# Nanobody mutations against a bacterial integron gene cassette protein

The site on this bacterial integron gene cassette protein poses a problem of mixed chemistry. Its helices, strands and loops set greasy side chains among charged ones, and a binder has to cover nonpolar surface without stranding polar groups away from water. The binder here is a 118-residue nanobody (VHH).

Target sequence: MTPERFNEIVGEIKDRFGVESEFEEEIEDIPEGKLSGIIFVTPVGKMKLEFSRTPSVVDSKTIYSKLQGSAGDTEYTYDLDDIKYSMKAYKDENGEWIEVEKTGLF

Starting nanobody: QVQLVESGGGLVQAGGSLRLSCAASGSVSGIRLMGWYRQAPGKERELVAAIAVVIGSPYYADSVKGRFTISRDNAKNTVYLQMNSLKPEDTAVYYCAAPESLLSDYYWGQGTQVTVSS

The two are predicted to dock like this:
């Protein structure tokens, strides 16, 4: 999945169904991470399409603290030159977003 | 390509019931969505109900909720529209549609007439 392909899909959805809303958010604690997408109504119900861009994780480590016992936070190291893209589709089921298989849907 | 054949239309009194069928044949493995549309004289074709192969409940237009039920028999590649508590305003030609995807061109059947007399 590429940004160009995602934009094509979004353009076709806008032309065919219109969109109810669009969104774009920074992903907390992920440098240069973004989550964007659209909410739209189709013959099979209200749907959401999400597109994420995140840098690849190249290292992780657990940070331990004596004051908090053996449990601690996980720290990640990112490669900002290696971006991963993902698209997910959801359908509204009684006020909840349920992920649906996107293969062949678009 | 896909061929769609509707059946089950007819004349019925208000308050009555009909069951429409739409049988798909041909290259049916690509069908992800099947739906029913209707067109009354002098009006545009409108979506009535739709069902997808994937996860989720069927969709219904507000005007038919609680009265119509769409269902699918995957083994027969057939969808049904159970129409209960029929009203004269349900009078229309009912068409089956089976797009390969939400963004593809739609395959259409020839239509079946439903006439509800008062």
């Amino acid at each position: 999945m590429t940004p160009e392909r995602f934009n094509e899909i979004v353009g076709e959805i806008k032309d065919r169904f219109g969109v109810e809303s669009e969104f774009e958010e920074e992903i907390e604690d992920i440098p240069e991470g973004k989550l964007s997408g659209i909410i739209f109504v189709t013959p099979v119900g209200k749907m959401k399409l999400e597109f994420s861009r995140t840098p690849s994780v190249v290292d992780s480590k657990t940070i331990y603290s004596k004051l908090q016992g053996s449990a601690g936070d996980t720290e990640y190291t990112y490669d900002l030159d290696d971006i991963k893209y993902s698209m997910k589709a959801y359908k509204d089921e009684n006020g909840e977003w349920i992920e649906v298989e996107k293969t062949g849907l678009f | 390509q896909v061929q769609l054949v509707e059946s089950g239309g007819g004349l019925v009194q208000a308050g009555g019931s009909l069951r429409l069928s739409c049988a798909a044949s041909g290259s049916v493995s690509g069908i992800r969505l099947m739906g029913w549309y209707r067109q009354a004289p002098g009006k545009e074709r409108e979506l009535v109900a739709a069902i997808a192969v994937v996860i989720g409940s069927p969709y219904y237009a507000d005007s038919v909720k609680g009265r119509f039920t769409i269902s699918r028999d995957n083994a027969k590649n057939t969808v049904y529209l159970q129409m209960n508590s029929l009203k004269p305003e349900d009078t229309a030609v009912y068409y089956c549609a089976a797009p390969e995807s939400l963004l593809s061109d739609y395959y259409w059947g020839q239509g079946t007439q439903v006439t509800v007399s008062s």

Every structure and every change in binding below comes from computation, not measurement. A script chooses the mutations and applies them to the parent, meaning the best design so far. Numbering runs sequentially along each chain and follows no antibody scheme.

## Trial 1: I55S

The I55S variant, altered in CDR2, is predicted to bind the target worse than its parent, the starting design. Neither molecule can be placed reliably on the target, so there are no contacts to compare. Serine trades a branched hydrocarbon for a small hydroxyl, and the lost nonpolar surface may be the cost. I55 stays.

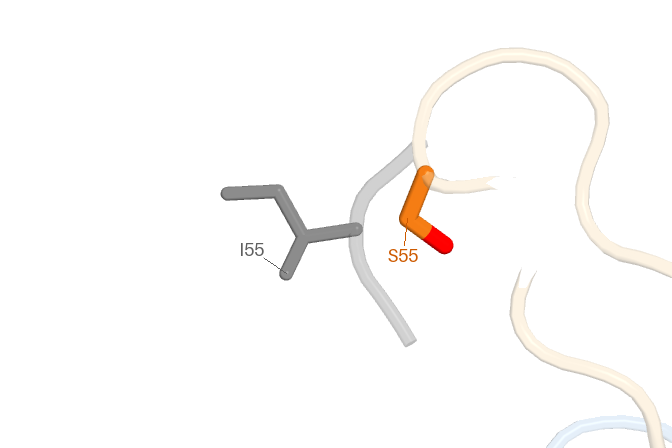
I55S, with the old binder laid onto the new pose: the old side chain is gray and the new one orange, while target residues, blue in other close-ups, are too distant to draw. The close-ups each come from a single predicted structure, whose polar contacts are dashed; some don't hold up in repeat predictions, and the text doesn't count them.

## Trial 2: S57Y

If the binder undergoes S57Y in CDR2, its complex with the target is expected to form less readily. Tyrosine keeps a hydroxyl but carries it at the end of a large ring. The position may lack room for that, although without a dependable pose for either design this is a guess. The parent is unchanged.

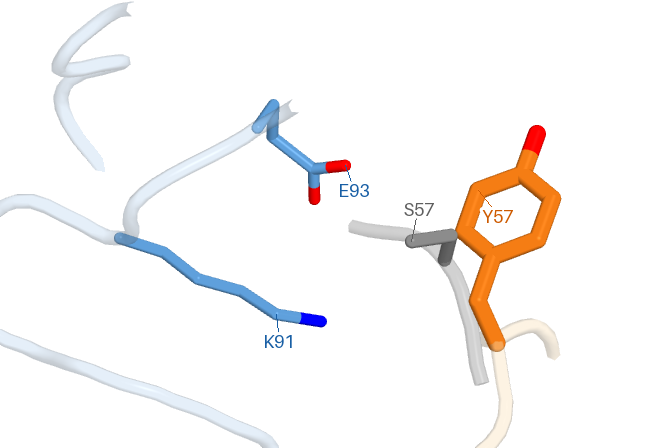
S57Y with target residues K91 and E93.

## Trial 3: S101Y

The predicted binding outcome for S101Y in CDR3, with the parent as the point of comparison, is a loss. A small polar residue again becomes a bulky aromatic one. Placement is uncertain before and after, so contacts cannot explain the result, and the serine stays.

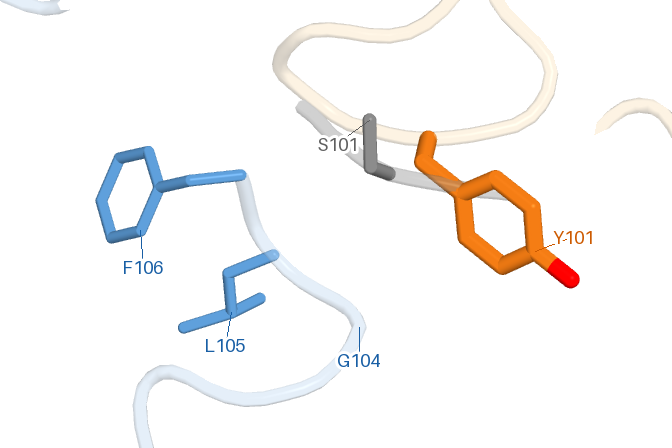
S101Y with target residues G104, L105 and F106.

## Trial 4: G56P

The computed binding call for G56P in CDR2 is no change. Proline restricts a backbone that glycine leaves flexible, but neither version of the nanobody settles into a trustworthy pose. The mutation is not carried forward.

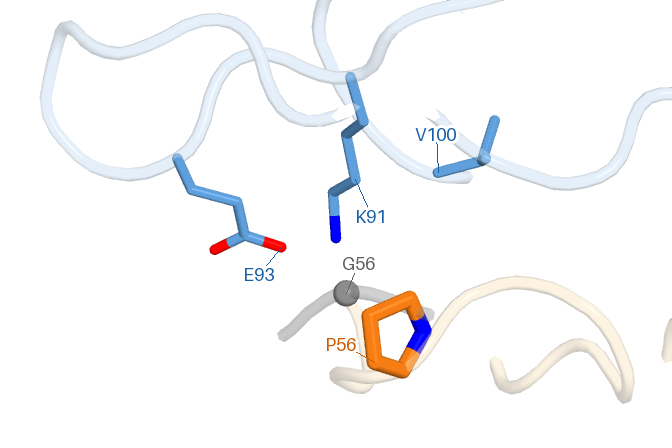
G56P with target residues K91, E93 and V100.

## Trial 5: Y106F

With Y106F in place in CDR3, the binder is predicted to underperform the parent. Only the hydroxyl is removed, which suggests that it does something useful. With both poses unresolved, I cannot tell whether it serves the interface or the nanobody's own loop. The tyrosine stays.

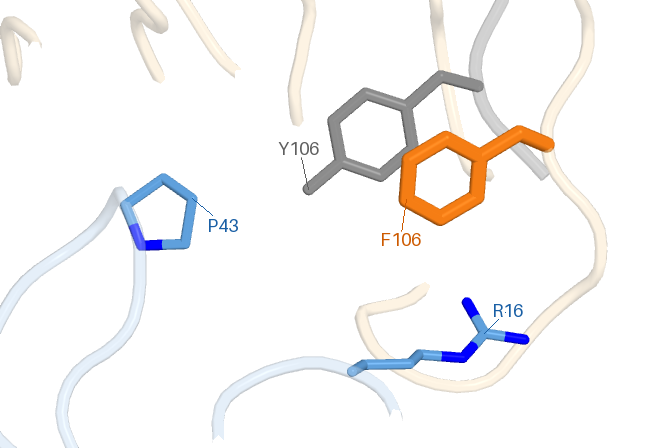
Y106F with target residues R16 and P43.

## Trial 6: R32N/P99L

The R32N/P99L variant seems, in the prediction, to bind the target more strongly than the parent, and it takes up a credible pose. In CDR1, N32 rests against target G104 and hydrogen-bonds to its backbone. In CDR3, L99 only grazes target R16.

A short, neutral amide suits the accessible backbone of a glycine, while removing proline may let CDR3 adopt a better shape. The mutations arrive together, so neither can take the credit alone. This variant becomes the parent.

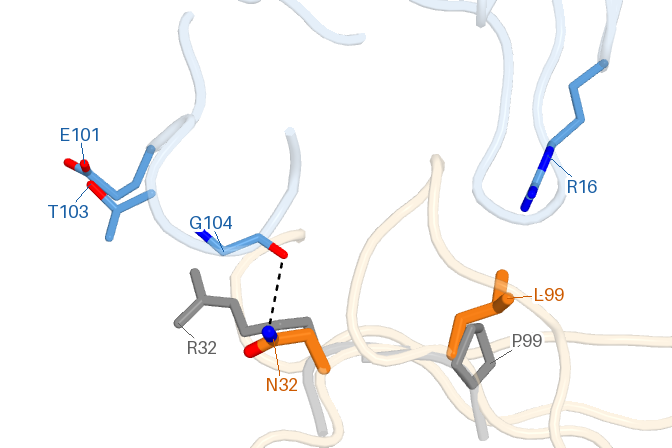
R32N/P99L with target residues R16, E101, T103 and G104.

## Trial 7: L103D

For the CDR3 variant L103D, the prediction is that it binds the target worse. The parent's L103 lies against target E12 and I13 on a helix and F106 in a loop, and its backbone hydrogen-bonds to target R16. With aspartate, the pose becomes unreliable. A carboxylate is probably costly to bury against those nonpolar side chains, and target E12 could repel it. The mutation is dropped.

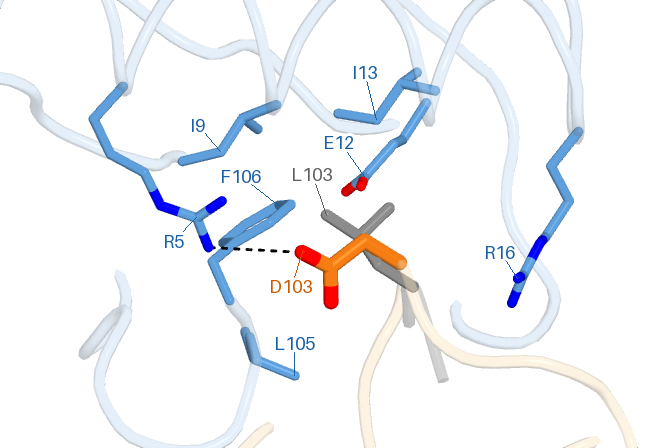
L103D with target residues including I9, E12, I13, R16 and F106.

## Trial 8: L103N

If the same leucine undergoes L103N, the modelled complex forms less readily. The parent's contacts with target E12, I13 and F106 again give way to an uncertain placement. Asparagine is neutral and resembles aspartate in shape, so charge alone cannot account for both losses. The simpler inference is that this patch favors a nonpolar partner. The parent stands.

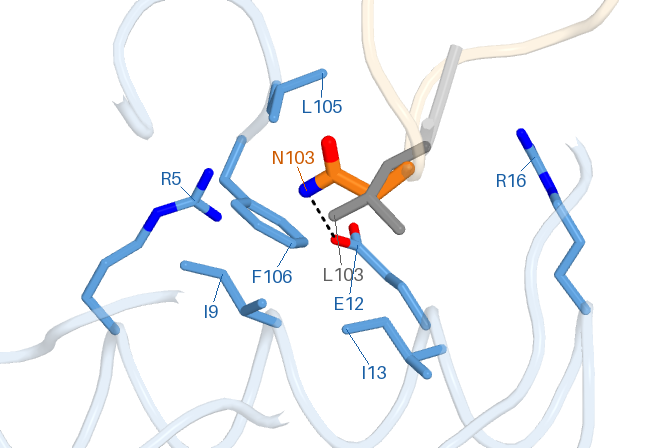
L103N with target residues including I9, E12, I13, R16 and F106.

## Trial 9: S57W/L102R

Relative to the parent, the computed binding outcome for S57W/L102R is a large loss. In the parent's CDR2, S57 hydrogen-bonds to target K91 and E93. In CDR3, L102 nestles among target F17, T42, L105 and F106, while its backbone hydrogen-bonds to target R16 and to the backbone of L105. The variant has no convincing pose.

Tryptophan removes the serine hydroxyl and adds bulk, and arginine brings charge into a largely hydrophobic hollow. Either could do harm, and the trial does not separate them. Both are discarded.

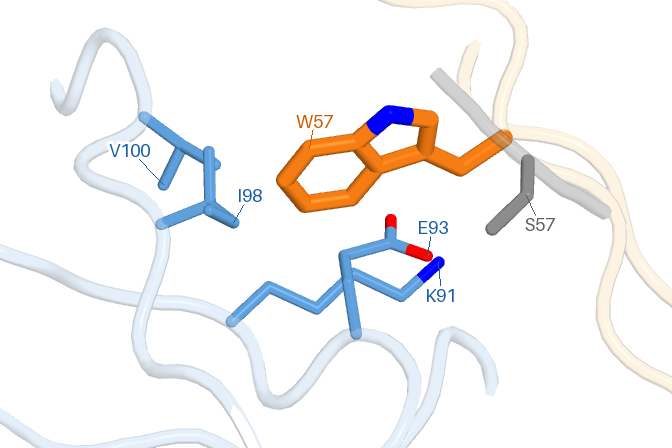
S57W, with the variant laid onto the earlier design's pose, beside target residues K91, E93, I98 and V100.

## Trial 10: E100R

The predicted binding call for E100R in CDR3 is no change. Glutamate and arginine each just brush target G104, and elsewhere binder N32 loses its packing against that glycine. Tolerance of a full charge reversal suggests that this side chain contributes little to the interface. The parent keeps E100.

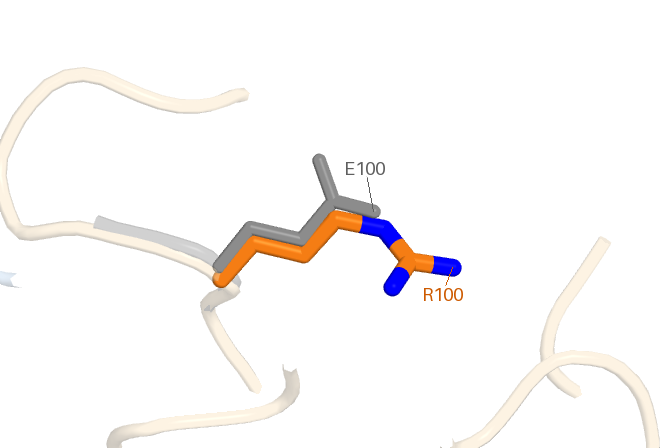
E100R, with no target residue near enough to draw.

## Trial 11: I55Y

With I55Y in place, the binder matches the parent in predicted binding. The CDR2 isoleucine contacts target V44, K91, V100 and L105. Tyrosine keeps V100 and L105, gives up V44 and K91, and reaches target E101, hydrogen-bonding to its backbone. Binder V54 also loses contact with target L105.

The gains and losses appear to cancel. Taken with I55S, this suggests that the position needs a sizeable hydrophobic surface more than one particular shape. I55 is retained.

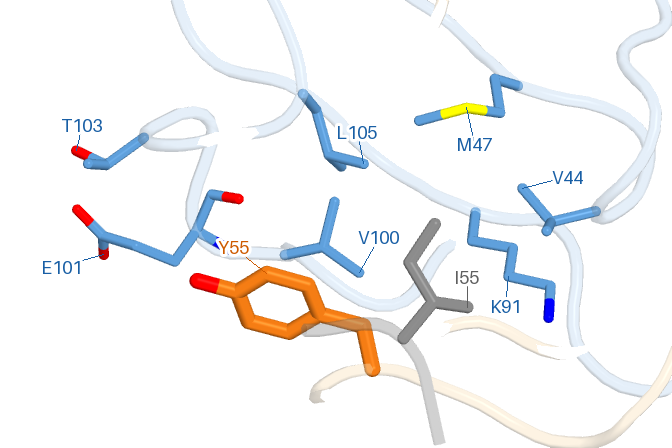
I55Y with target residues including V44, K91, V100, E101 and L105.

## Trial 12: Y106L

The Y106L variant appears in the model to bind less strongly than the parent. The CDR3 tyrosine makes only glancing contact with target R16 and P43, yet with leucine the pose is no longer well defined. Such light contacts do not explain the loss. Since phenylalanine also falls short here, tyrosine may help support the loop's shape. It stays in the parent.

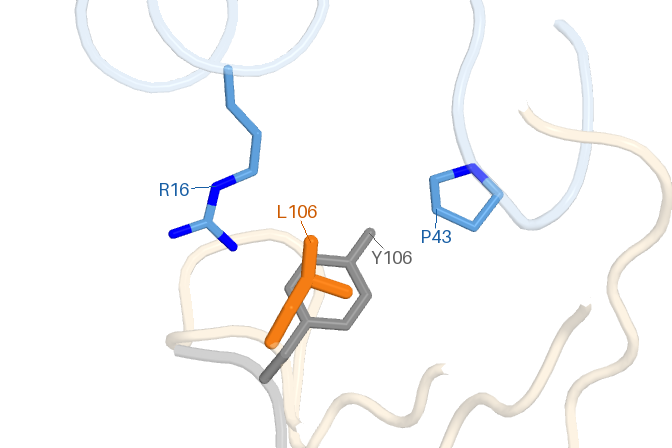
Y106L with target residues R16 and P43.

## Trial 13: I51T/L99F

The I51T/L99F variant is computed to bind the target worse. In the parent, I51 of CDR2 has no consistent contact with the target, and L99 of CDR3 merely skims target R16. The variant cannot be placed with confidence, so contacts offer little explanation. A polar threonine might loosen the nanobody's own packing, or the larger ring might displace CDR3. Neither mutation is kept.

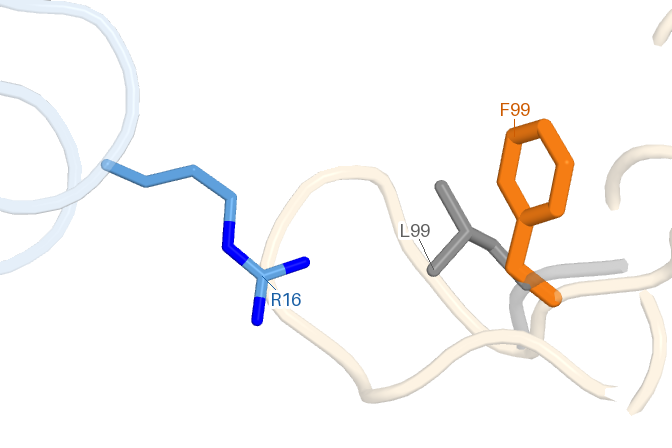
L99F with target residue R16.

## Trial 14: A52L

If the binder undergoes A52L in CDR2, its complex is predicted to form more readily. Alanine hardly reaches target V44, whereas leucine sits against both V44 and K91. The surrounding contacts shift too: binder N32 gains packing with target L105, binder S57 with target K91, and binder L102 with target M47. Meanwhile binder V54 leaves target L105, and binder I55 leaves target V44 and K91.

Leucine probably fills space that alanine leaves open, taking over partners from I55. Lysine is a reasonable neighbor for it, because a long hydrocarbon stem precedes the charge. A52L joins the parent.

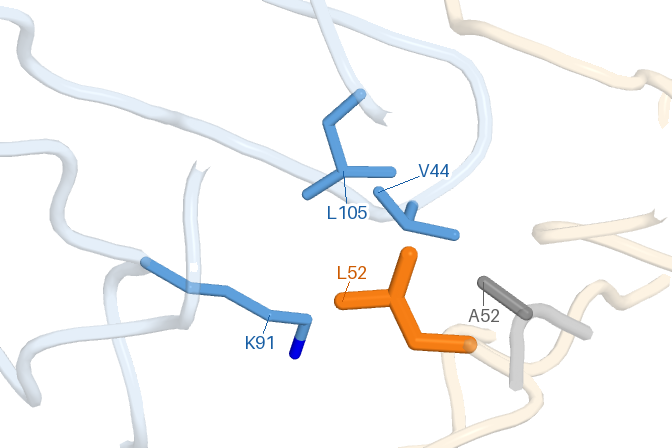
A52L with target residues V44, K91 and L105.

## Trial 15: N32Q/L102F

Against the new parent, the predicted binding outcome for N32Q/L102F is a wash. In CDR1, Q32 still touches target G104 and L105 but lacks asparagine's hydrogen bond to the G104 backbone. In CDR3, F102 keeps leucine's contacts with target F17, T42, M47 and F106 and its backbone pairing with L105. It adds packing against target V44 and L105, plus a backbone hydrogen bond to R16.

Elsewhere, binder A50 meets target P43 and binder L103 loses target I13. Broader packing may offset the lost hydrogen bond, or each mutation may be nearly neutral. The pair is not adopted.

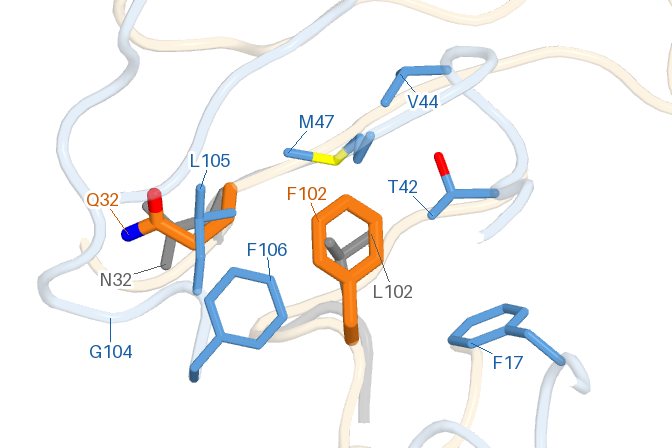
N32Q/L102F with target residues F17, T42, V44, M47, G104, L105 and F106.

## Trial 16: L103F

The modelled binding call for L103F in CDR3 is a gain. Phenylalanine preserves leucine's contacts with target E12, I13 and F106, along with the backbone hydrogen bond to R16, and extends to target I9 and F17. Binder P58 gains a backbone hydrogen bond to target K91, while binder L102 loses touch with target M47.

The larger ring probably covers the nonpolar face of the helix more fully. That reading also fits the losses with aspartate and asparagine. L103F is carried forward.

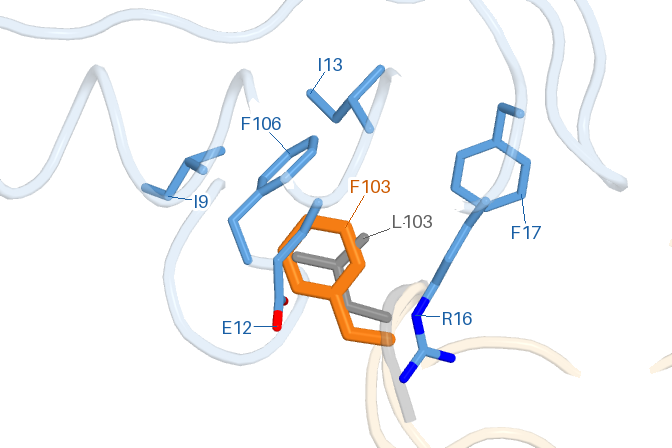
L103F with target residues I9, E12, I13, R16, F17 and F106.

## Trial 17: L33I

With L33I in place in CDR1, the binder is predicted to outperform the parent. Leucine contacts target V44, while isoleucine contacts both V44 and L105. The two residues are isomers, so the benefit likely comes from shape: branching nearer the backbone may help the side chain span two target loops. L33I enters the parent.

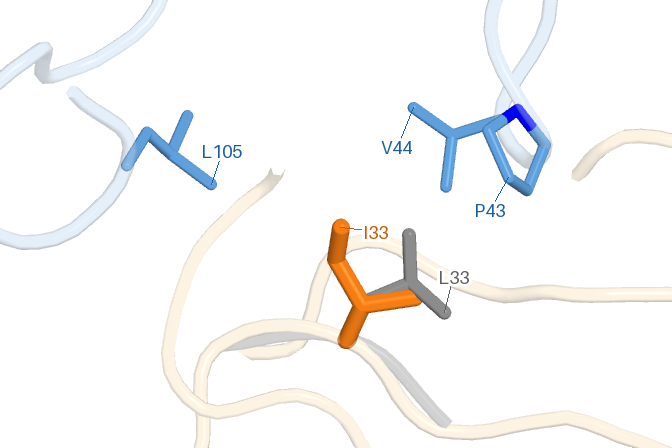
L33I with target residues P43, V44 and L105.

## Trial 18: V54R

It seems from the prediction that the V54R variant binds about as strongly as the parent. This CDR2 valine has no lasting contact with the target, and arginine only just reaches target T103. The position probably faces mostly solvent, where a charge costs little and earns little. V54 stays.

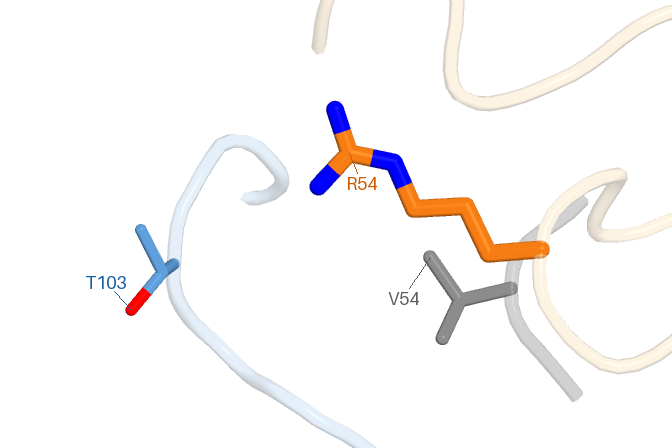
V54R with target residue T103.

## The design with R32N/L33I/A52L/P99L/L103F

The best design overall comes from trial 17 and carries R32N/L33I/A52L/P99L/L103F. It is predicted to bind far better than the starting nanobody, though confidence in its modelled interface is only moderate.

Final nanobody: QVQLVESGGGLVQAGGSLRLSCAASGSVSGINIMGWYRQAPGKERELVAAILVVIGSPYYADSVKGRFTISRDNAKNTVYLQMNSLKPEDTAVYYCAALESLFSDYYWGQGTQVTVSS

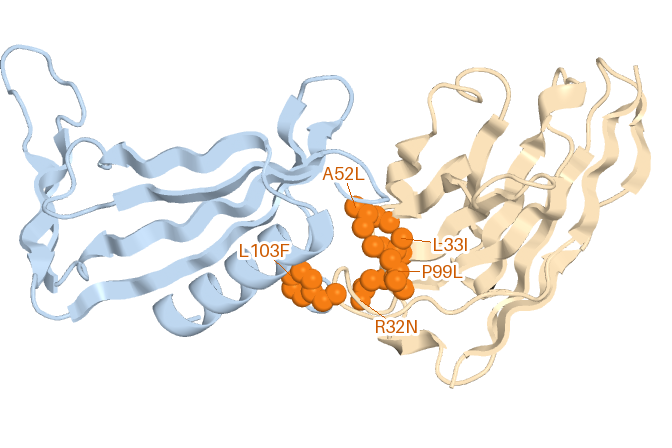
The whole final complex, with the target pale blue, the binder pale orange and the side chains that differ from the start as orange spheres.

## What this target wants from a binder

The predictions favor large hydrophobic side chains at CDR3 positions 102 and 103. In the final model, binder F103 lies against target I9, E12, I13, R16 and F106, and binder L102 against target F17, T42 and F106. Their backbones hydrogen-bond to target R16 and L105, respectively. Phenylalanine is preferred at 103, while at 102 it is tolerated in a double mutant.

Around target V44 and L105, the predictions favor well-fitted aliphatic side chains: isoleucine at binder position 33 and leucine at 52, with isoleucine or tyrosine at 55. Binder Y59 extends this surface to target V44 and G45, and framework L47 to target P43, though neither is varied here.

Small polar residues appear to suit the remaining contacts. Binder N32 hydrogen-bonds to the backbone of target G104, binder S57 hydrogen-bonds to target K91 and E93, and binder S101 fits against target L105.

On the binder, the predictions disfavor aspartate or asparagine at 103, serine at 55, tyrosine at 57 or 101, and phenylalanine or leucine in place of Y106. Tryptophan at 57, arginine at 102, threonine at 51 and phenylalanine at 99 are suspect, but only on the evidence of paired mutations. Arginine at the peripheral positions 54 and 100 brings no predicted benefit. Overall, the computed results favor a closer nonpolar fit that leaves the surrounding hydrogen bonds intact.